Engineer: The target is a bacterial protein containing a DUF4258 domain, and the design is a 93-residue minibinder.

Target sequence: MEREEQMELYKSEEVTRLLESMNIHDEELTEVILHGEATGQKFYHPETEKYLAYKRLGQATYYVLYSVKESQYIVDSAYWHKSELS

Starting binder: PSRREEILRIQLRNVQKMYRMLKDDKDSWKLMRNREQAEEEEEELLEELAEEEEEEEEEELAELARRILEIFIKRMQEEIEELEELLAEAEAE

Where does the binder sit?

Analyst: Mainly across the target's strands, which display Phe43, Tyr44, Leu52, Tyr54, Tyr63, Leu65 and Tyr79, and against a helix carrying Leu18. All structures and binding changes here are computed, and none is confirmed by measurement. Each candidate is compared with the template, the best design so far.

Engineer: Binder Glu40, in helix 2, has no steady target contact. Does E40D strengthen binding?

Analyst: Yes, predicted binding strengthens, and this becomes the template. Asp40 makes no steady contact either, so the contacts don't explain the gain.

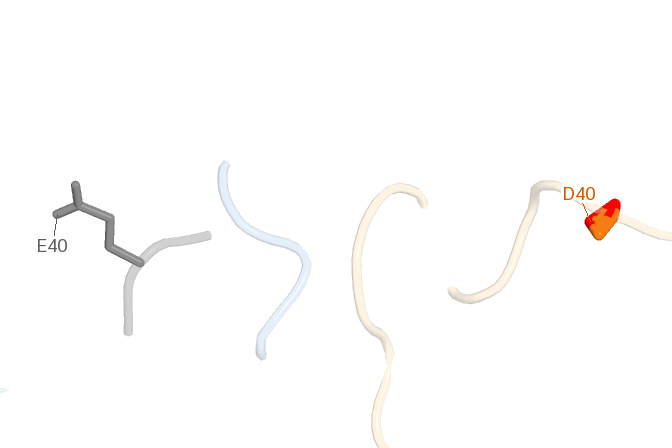
E40D, with the old binder overlaid on the new pose and no target residue near enough to draw; close-ups show old side chains gray, new ones orange and target residues blue. Throughout, dashed lines are the polar contacts of just the one model drawn; the text counts only contacts that most of the models share.

Engineer: Ile10, in binder helix 1, rests on target Leu18. Is I10V a downgrade?

Analyst: No, it is predicted to be a lateral move, so Ile10 stays. Valine only grazes target Leu18 and Ser21, suggesting that the fuller contact contributes little.

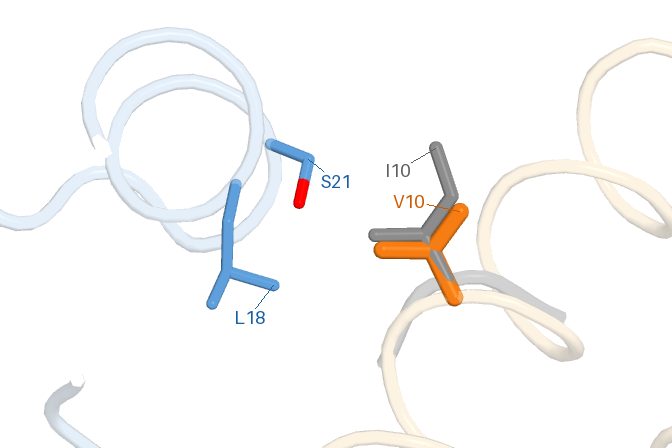
I10V with target Leu18 and Ser21.

Engineer: In binder helix 3, Phe72 meets target Tyr54 and Tyr63, while Met76 meets Tyr63 and Tyr79. Are F72Y and M76Q together likely to reinforce the interaction?

Analyst: No, they are predicted to undermine it, and both are dropped. Tyr72 keeps only target Tyr63, and Gln76 scarcely reaches Tyr79. Polar groups may suit this aromatic patch poorly, though neither mutation can be blamed alone.

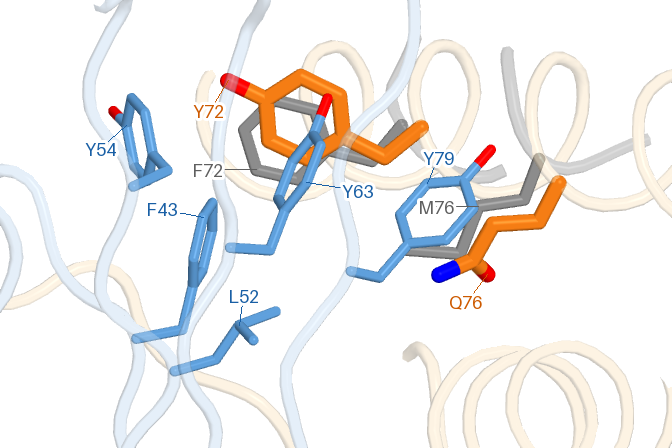
F72Y and M76Q with target Tyr54, Tyr63 and Tyr79.

Engineer: Arg75, also in binder helix 3, lies against target His81. Can R75A out-bind the template?

Analyst: Yes, in the prediction it can, and it is kept. Alanine still touches target His81, while binder Glu79 gains contact with that histidine and a hydrogen bond to target Tyr79. Removing the long side chain may let the helix settle closer.

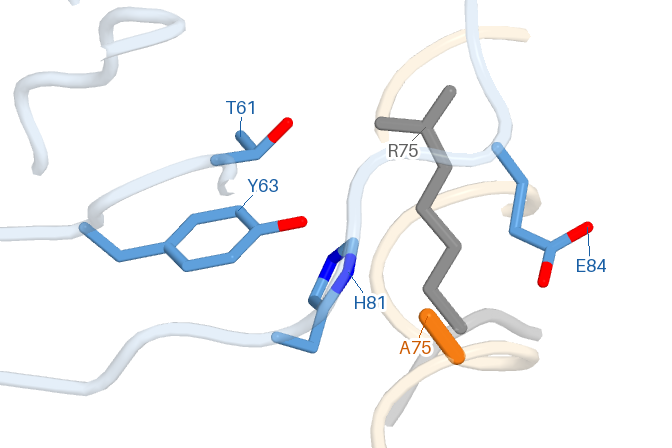
R75A with target Tyr63, His81 and Glu84.

Engineer: In binder helix 1, Asn14 touches target Leu18 and hydrogen-bonds to Ser77 and the Ala78 backbone. Binder Leu22 touches target Leu52. What happens with N14E and L22K?

Analyst: Predicted binding deteriorates sharply, so the template stands. The candidate cannot be placed reliably on the target, leaving no new contacts to read. Glutamate cannot donate hydrogen bonds as asparagine does, and lysine brings charge to a hydrophobic contact. Either or both could be responsible.

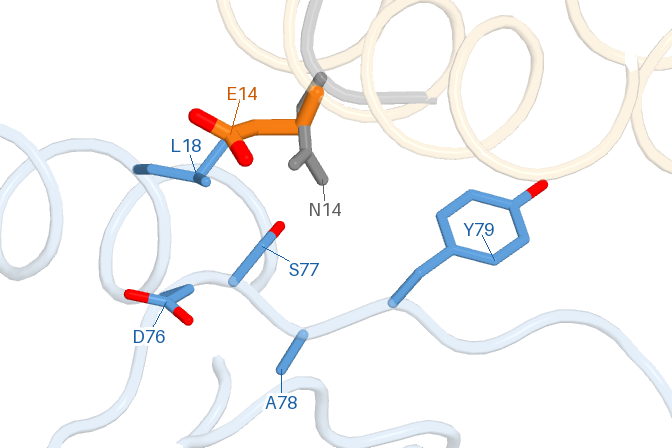
N14E, overlaid on the earlier design's pose, with target Leu18, Asp76, Ser77 and Ala78.

Engineer: Met21, in binder helix 1, contacts target Leu65, and Leu31, in the following loop, contacts target Phe43. Do M21Y and L31I strengthen binding?

Analyst: No, predicted binding gets much weaker, and neither is kept. Tyr21 touches target Lys50 and Leu65, and Ile31 retains Phe43. A rigid ring or a side chain branched near the backbone might fit badly, but this pair cannot separate them.

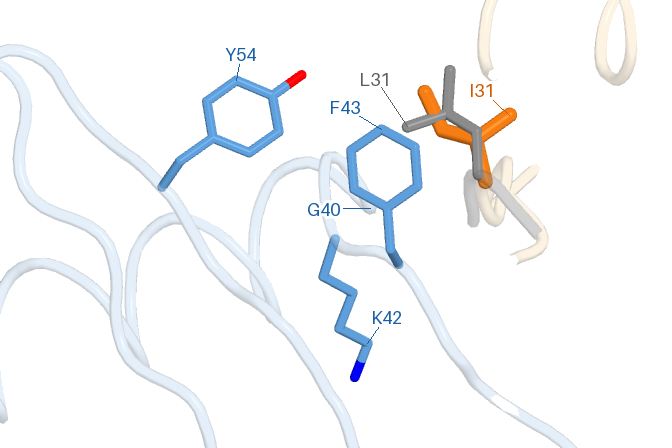
L31I with target Lys42, Phe43 and Tyr54.

Engineer: Leu69, in binder helix 3, also leans on target Phe43. Should L69M count as a downgrade?

Analyst: No, predicted binding is essentially unchanged, and Leu69 remains. Methionine keeps the contact, so either hydrophobic side chain seems adequate.

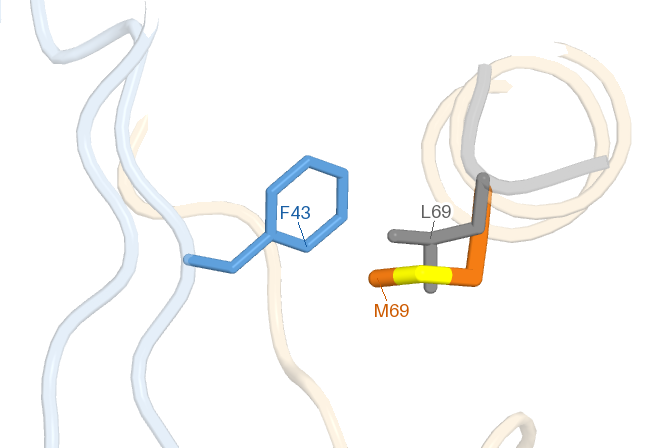
L69M with target Phe43.

Engineer: Binder Asn14 still contacts target Leu18, Ser77 and Ala78. Is N14H likely to reinforce the interaction?

Analyst: Yes, it is predicted to, and it enters the template. Histidine touches target Leu18 and Ser77 and hydrogen-bonds to Ser77 and the target's Glu14, giving up the Ala78 bond. Its ring probably suits a spot that offers both hydrophobic surface and polar partners.

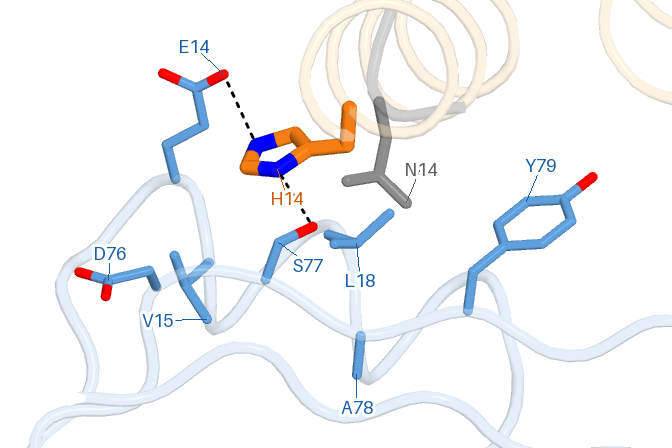
N14H with target Glu14, Leu18 and Ser77.

Engineer: Ala38, in a binder loop, has no steady target contact. Can A38D out-bind the template?

Analyst: No, the prediction is a tie, so Ala38 stays. Aspartate finds no steady partner either, which likely explains the indifference.

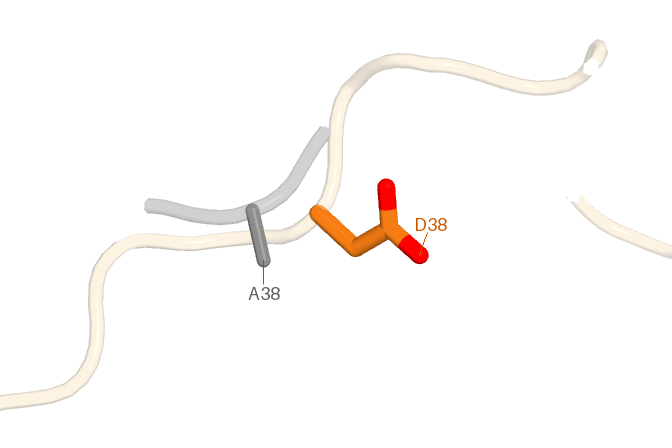
A38D, with no target residue close enough to draw.

Engineer: Binder Ile10 now touches target Arg17 and Leu18, and binder Phe72 touches target Tyr54 and Tyr63. What happens with I10L and F72L?

Analyst: Predicted binding improves, and both carry forward. Leu10 adds target Glu14 to its contacts. Leu72 trades target Tyr54 for Tyr79 while keeping Tyr63, and binder Leu31 picks up Tyr54. Binder Glu79 loses the contacts it gained with R75A. The leucines may fit their surroundings better, but the credit belongs to the pair.

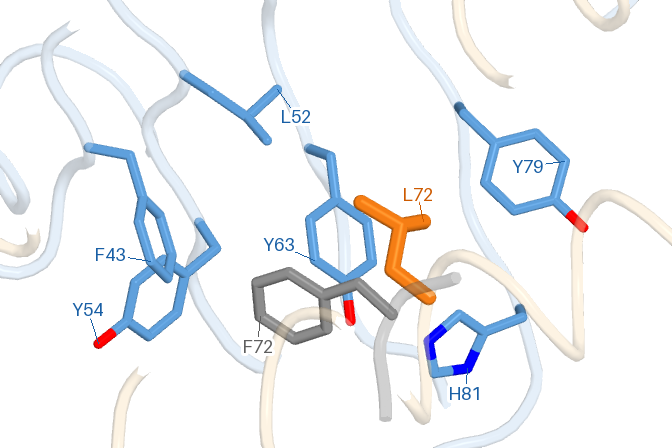
F72L with target Tyr54, Tyr63 and Tyr79.

Engineer: Trp29, in the binder loop, spans target Phe43, Tyr44, His45, Lys50, Tyr51 and Leu52. Does W29L strengthen binding?

Analyst: No, predicted binding weakens, and Trp29 is retained. Leucine reaches only target His45. It is probably too small to cover the surface that the broad indole ring fills.

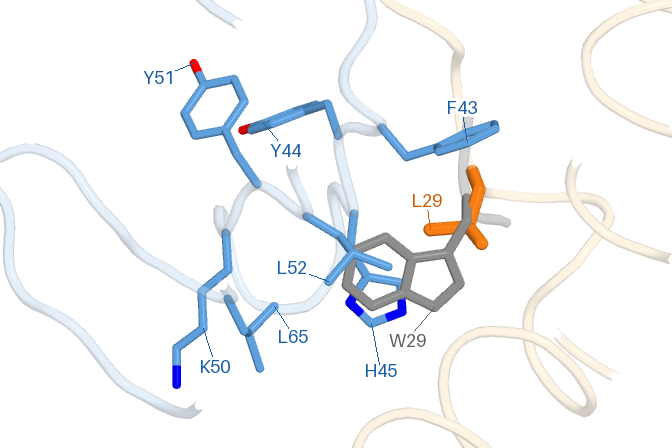
W29L with target Phe43, Tyr44, His45, Lys50, Tyr51 and Leu52.

Engineer: Next in that loop, Lys30 forms a backbone hydrogen bond with target Tyr44. Is K30R a downgrade?

Analyst: No, the modelled binding is about equal, so Lys30 stays. Arginine keeps the bond and the charge, and a link between backbones presumably cares little about this swap.

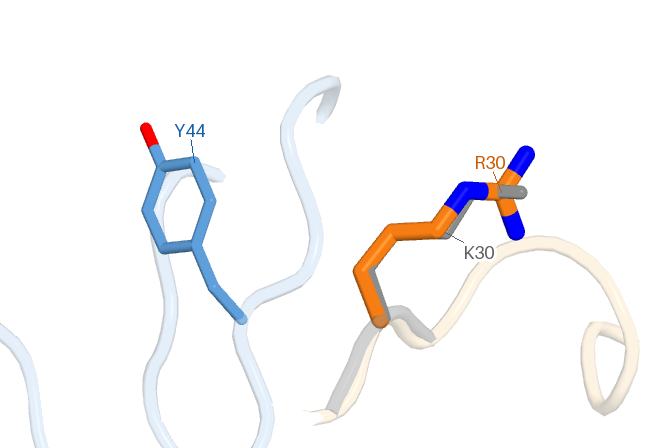
K30R with target Tyr44.

Engineer: Binder Met21 now sits against target Lys50 and Leu65. Is M21W likely to reinforce the interaction?

Analyst: No, it is predicted to undermine it severely, and it is discarded. Tryptophan keeps both contacts and adds target Thr48, so the contacts alone don't explain the loss. Together with the Tyr21 candidate, this suggests that the spot prefers a slim, flexible chain to a bulky ring.

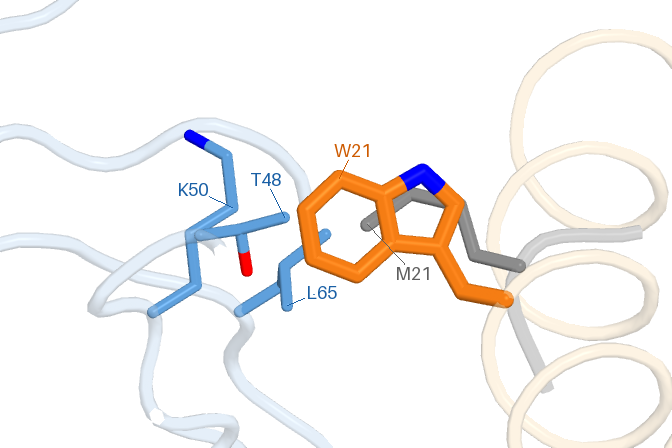
M21W with target Thr48, Lys50 and Leu65.

Engineer: Asn34, in the binder loop, touches target Thr39 and shares a backbone hydrogen bond with it. Can N34L out-bind the template?

Analyst: No, it is predicted to fall short, and Asn34 stays. Leucine keeps the touch but loses the bond. Asparagine may support a loop shape that leucine adopts less readily.

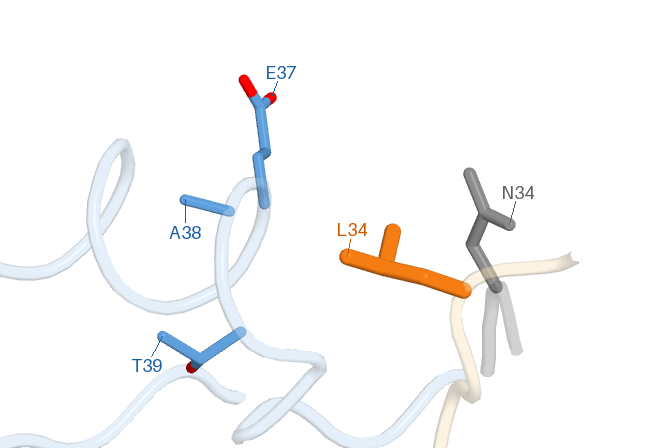
N34L, with the old binder overlaid on the new pose, beside target Glu37, Ala38 and Thr39.

Engineer: Glu79, in binder helix 3, lies against the target's Tyr79. What happens with E79S?

Analyst: Predicted binding deteriorates, so the template is unchanged. Serine keeps the contact and even adds a hydrogen bond, but binder Leu31 loses target Tyr54 and binder Ala65 loses target Phe43. Serine's weaker preference for helices may loosen the fit.

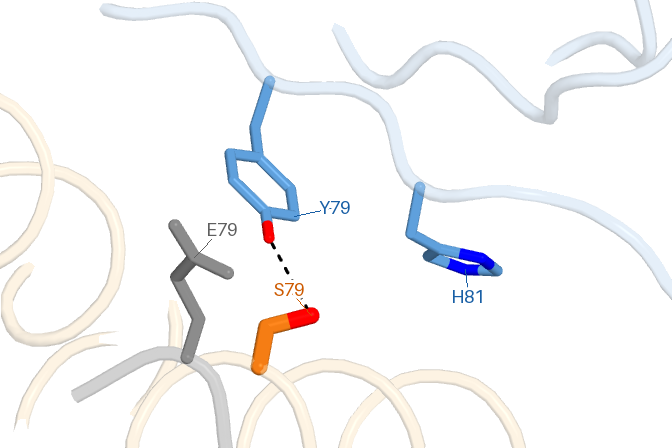
E79S with target Tyr79 and His81.

Engineer: Binder Met21 contacts target Lys50 and Leu65, and binder Asn34 bonds to target Thr39. Do M21W and N34L together strengthen binding?

Analyst: No, predicted binding is far weaker, and the pair is dropped. Trp21 touches target Lys50 and Leu65, while Leu34 again lacks the backbone bond. Each is unfavorable alone, and neither appears to rescue the other.

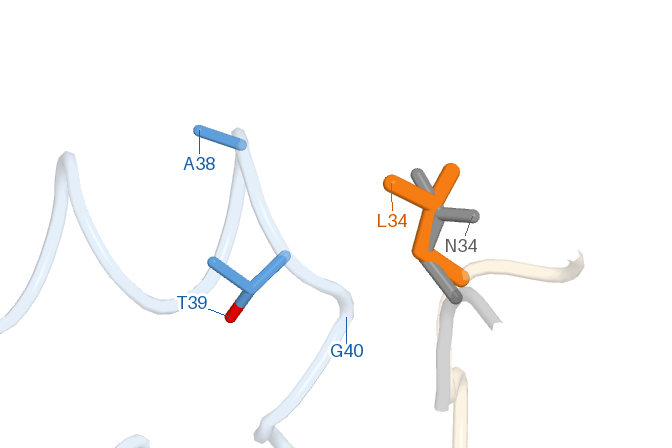
N34L with target Ala38, Thr39 and Gly40.

Engineer: Arg13, in binder helix 1, forms a salt bridge with target Glu14. Is R13Y a downgrade?

Analyst: No, it is predicted to be level, and Arg13 remains. Tyrosine just brushes target Glu14, so the salt bridge seems dispensable.

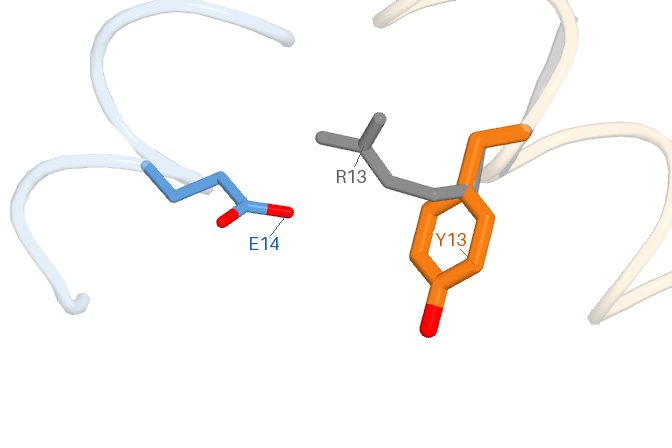
R13Y with target Glu14.

Engineer: Binder Leu10 contacts target Glu14, Arg17 and Leu18, and binder Leu22 contacts target Leu52. Are L10A and L22I likely to reinforce the interaction?

Analyst: No, predicted binding is left as is, and neither is adopted. Ala10 barely reaches target Leu18, and Ile22 barely reaches Leu52. Binder His14 loses its bond to target Glu14 but gains contact with target Met22 and Ser77, which may compensate.

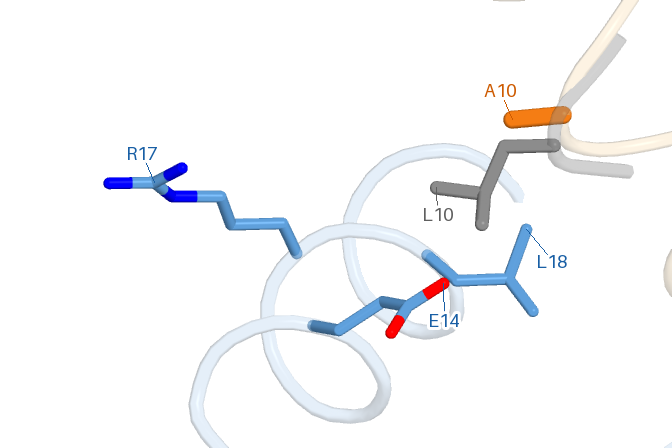
L10A with target Glu14, Arg17 and Leu18.

Engineer: Which design comes out best?

Analyst: The template carrying E40D, R75A, N14H, I10L and F72L. Its predicted binding is far better than the starting binder's, and its modelled interface is confident.

Final binder: PSRREEILRLQLRHVQKMYRMLKDDKDSWKLMRNREQAEDEEEELLEELAEEEEEEEEEELAELARRILEILIKAMQEEIEELEELLAEAEAE

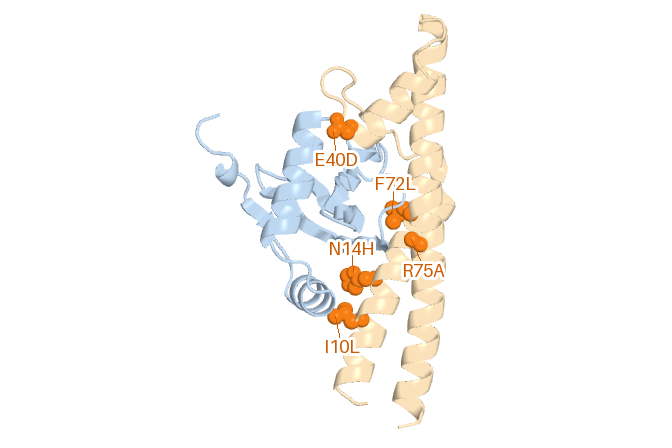
The whole final complex, with the target pale blue, the binder pale orange and side chains that differ from the start as orange spheres.

Engineer: What does this target want from a binder?

Analyst: The predictions favor a loop that pairs its backbone with the target's Thr39 to Tyr44 stretch, with a large aromatic at binder position 29 and asparagine at 34. They favor hydrophobic side chains at binder positions 31, 69, 72 and 76, over target Phe43, Tyr54, Tyr63 and Tyr79, although only 69 is varied alone. Elsewhere on the binder, they prefer histidine at 14, flexible methionine at 21, small alanine at 75 and glutamate over serine at 79. Aspartate at 40 is favored for unclear reasons, while 10, 13, 30 and 38 tolerate the swaps tried.

They disfavor bulky rings at binder position 21, shrinking Trp29 and leucine at 34. Charges at 14 and 22 together, or polar groups at 72 and 76 together, also fare poorly. An added contact or hydrogen bond does not by itself mean better predicted binding.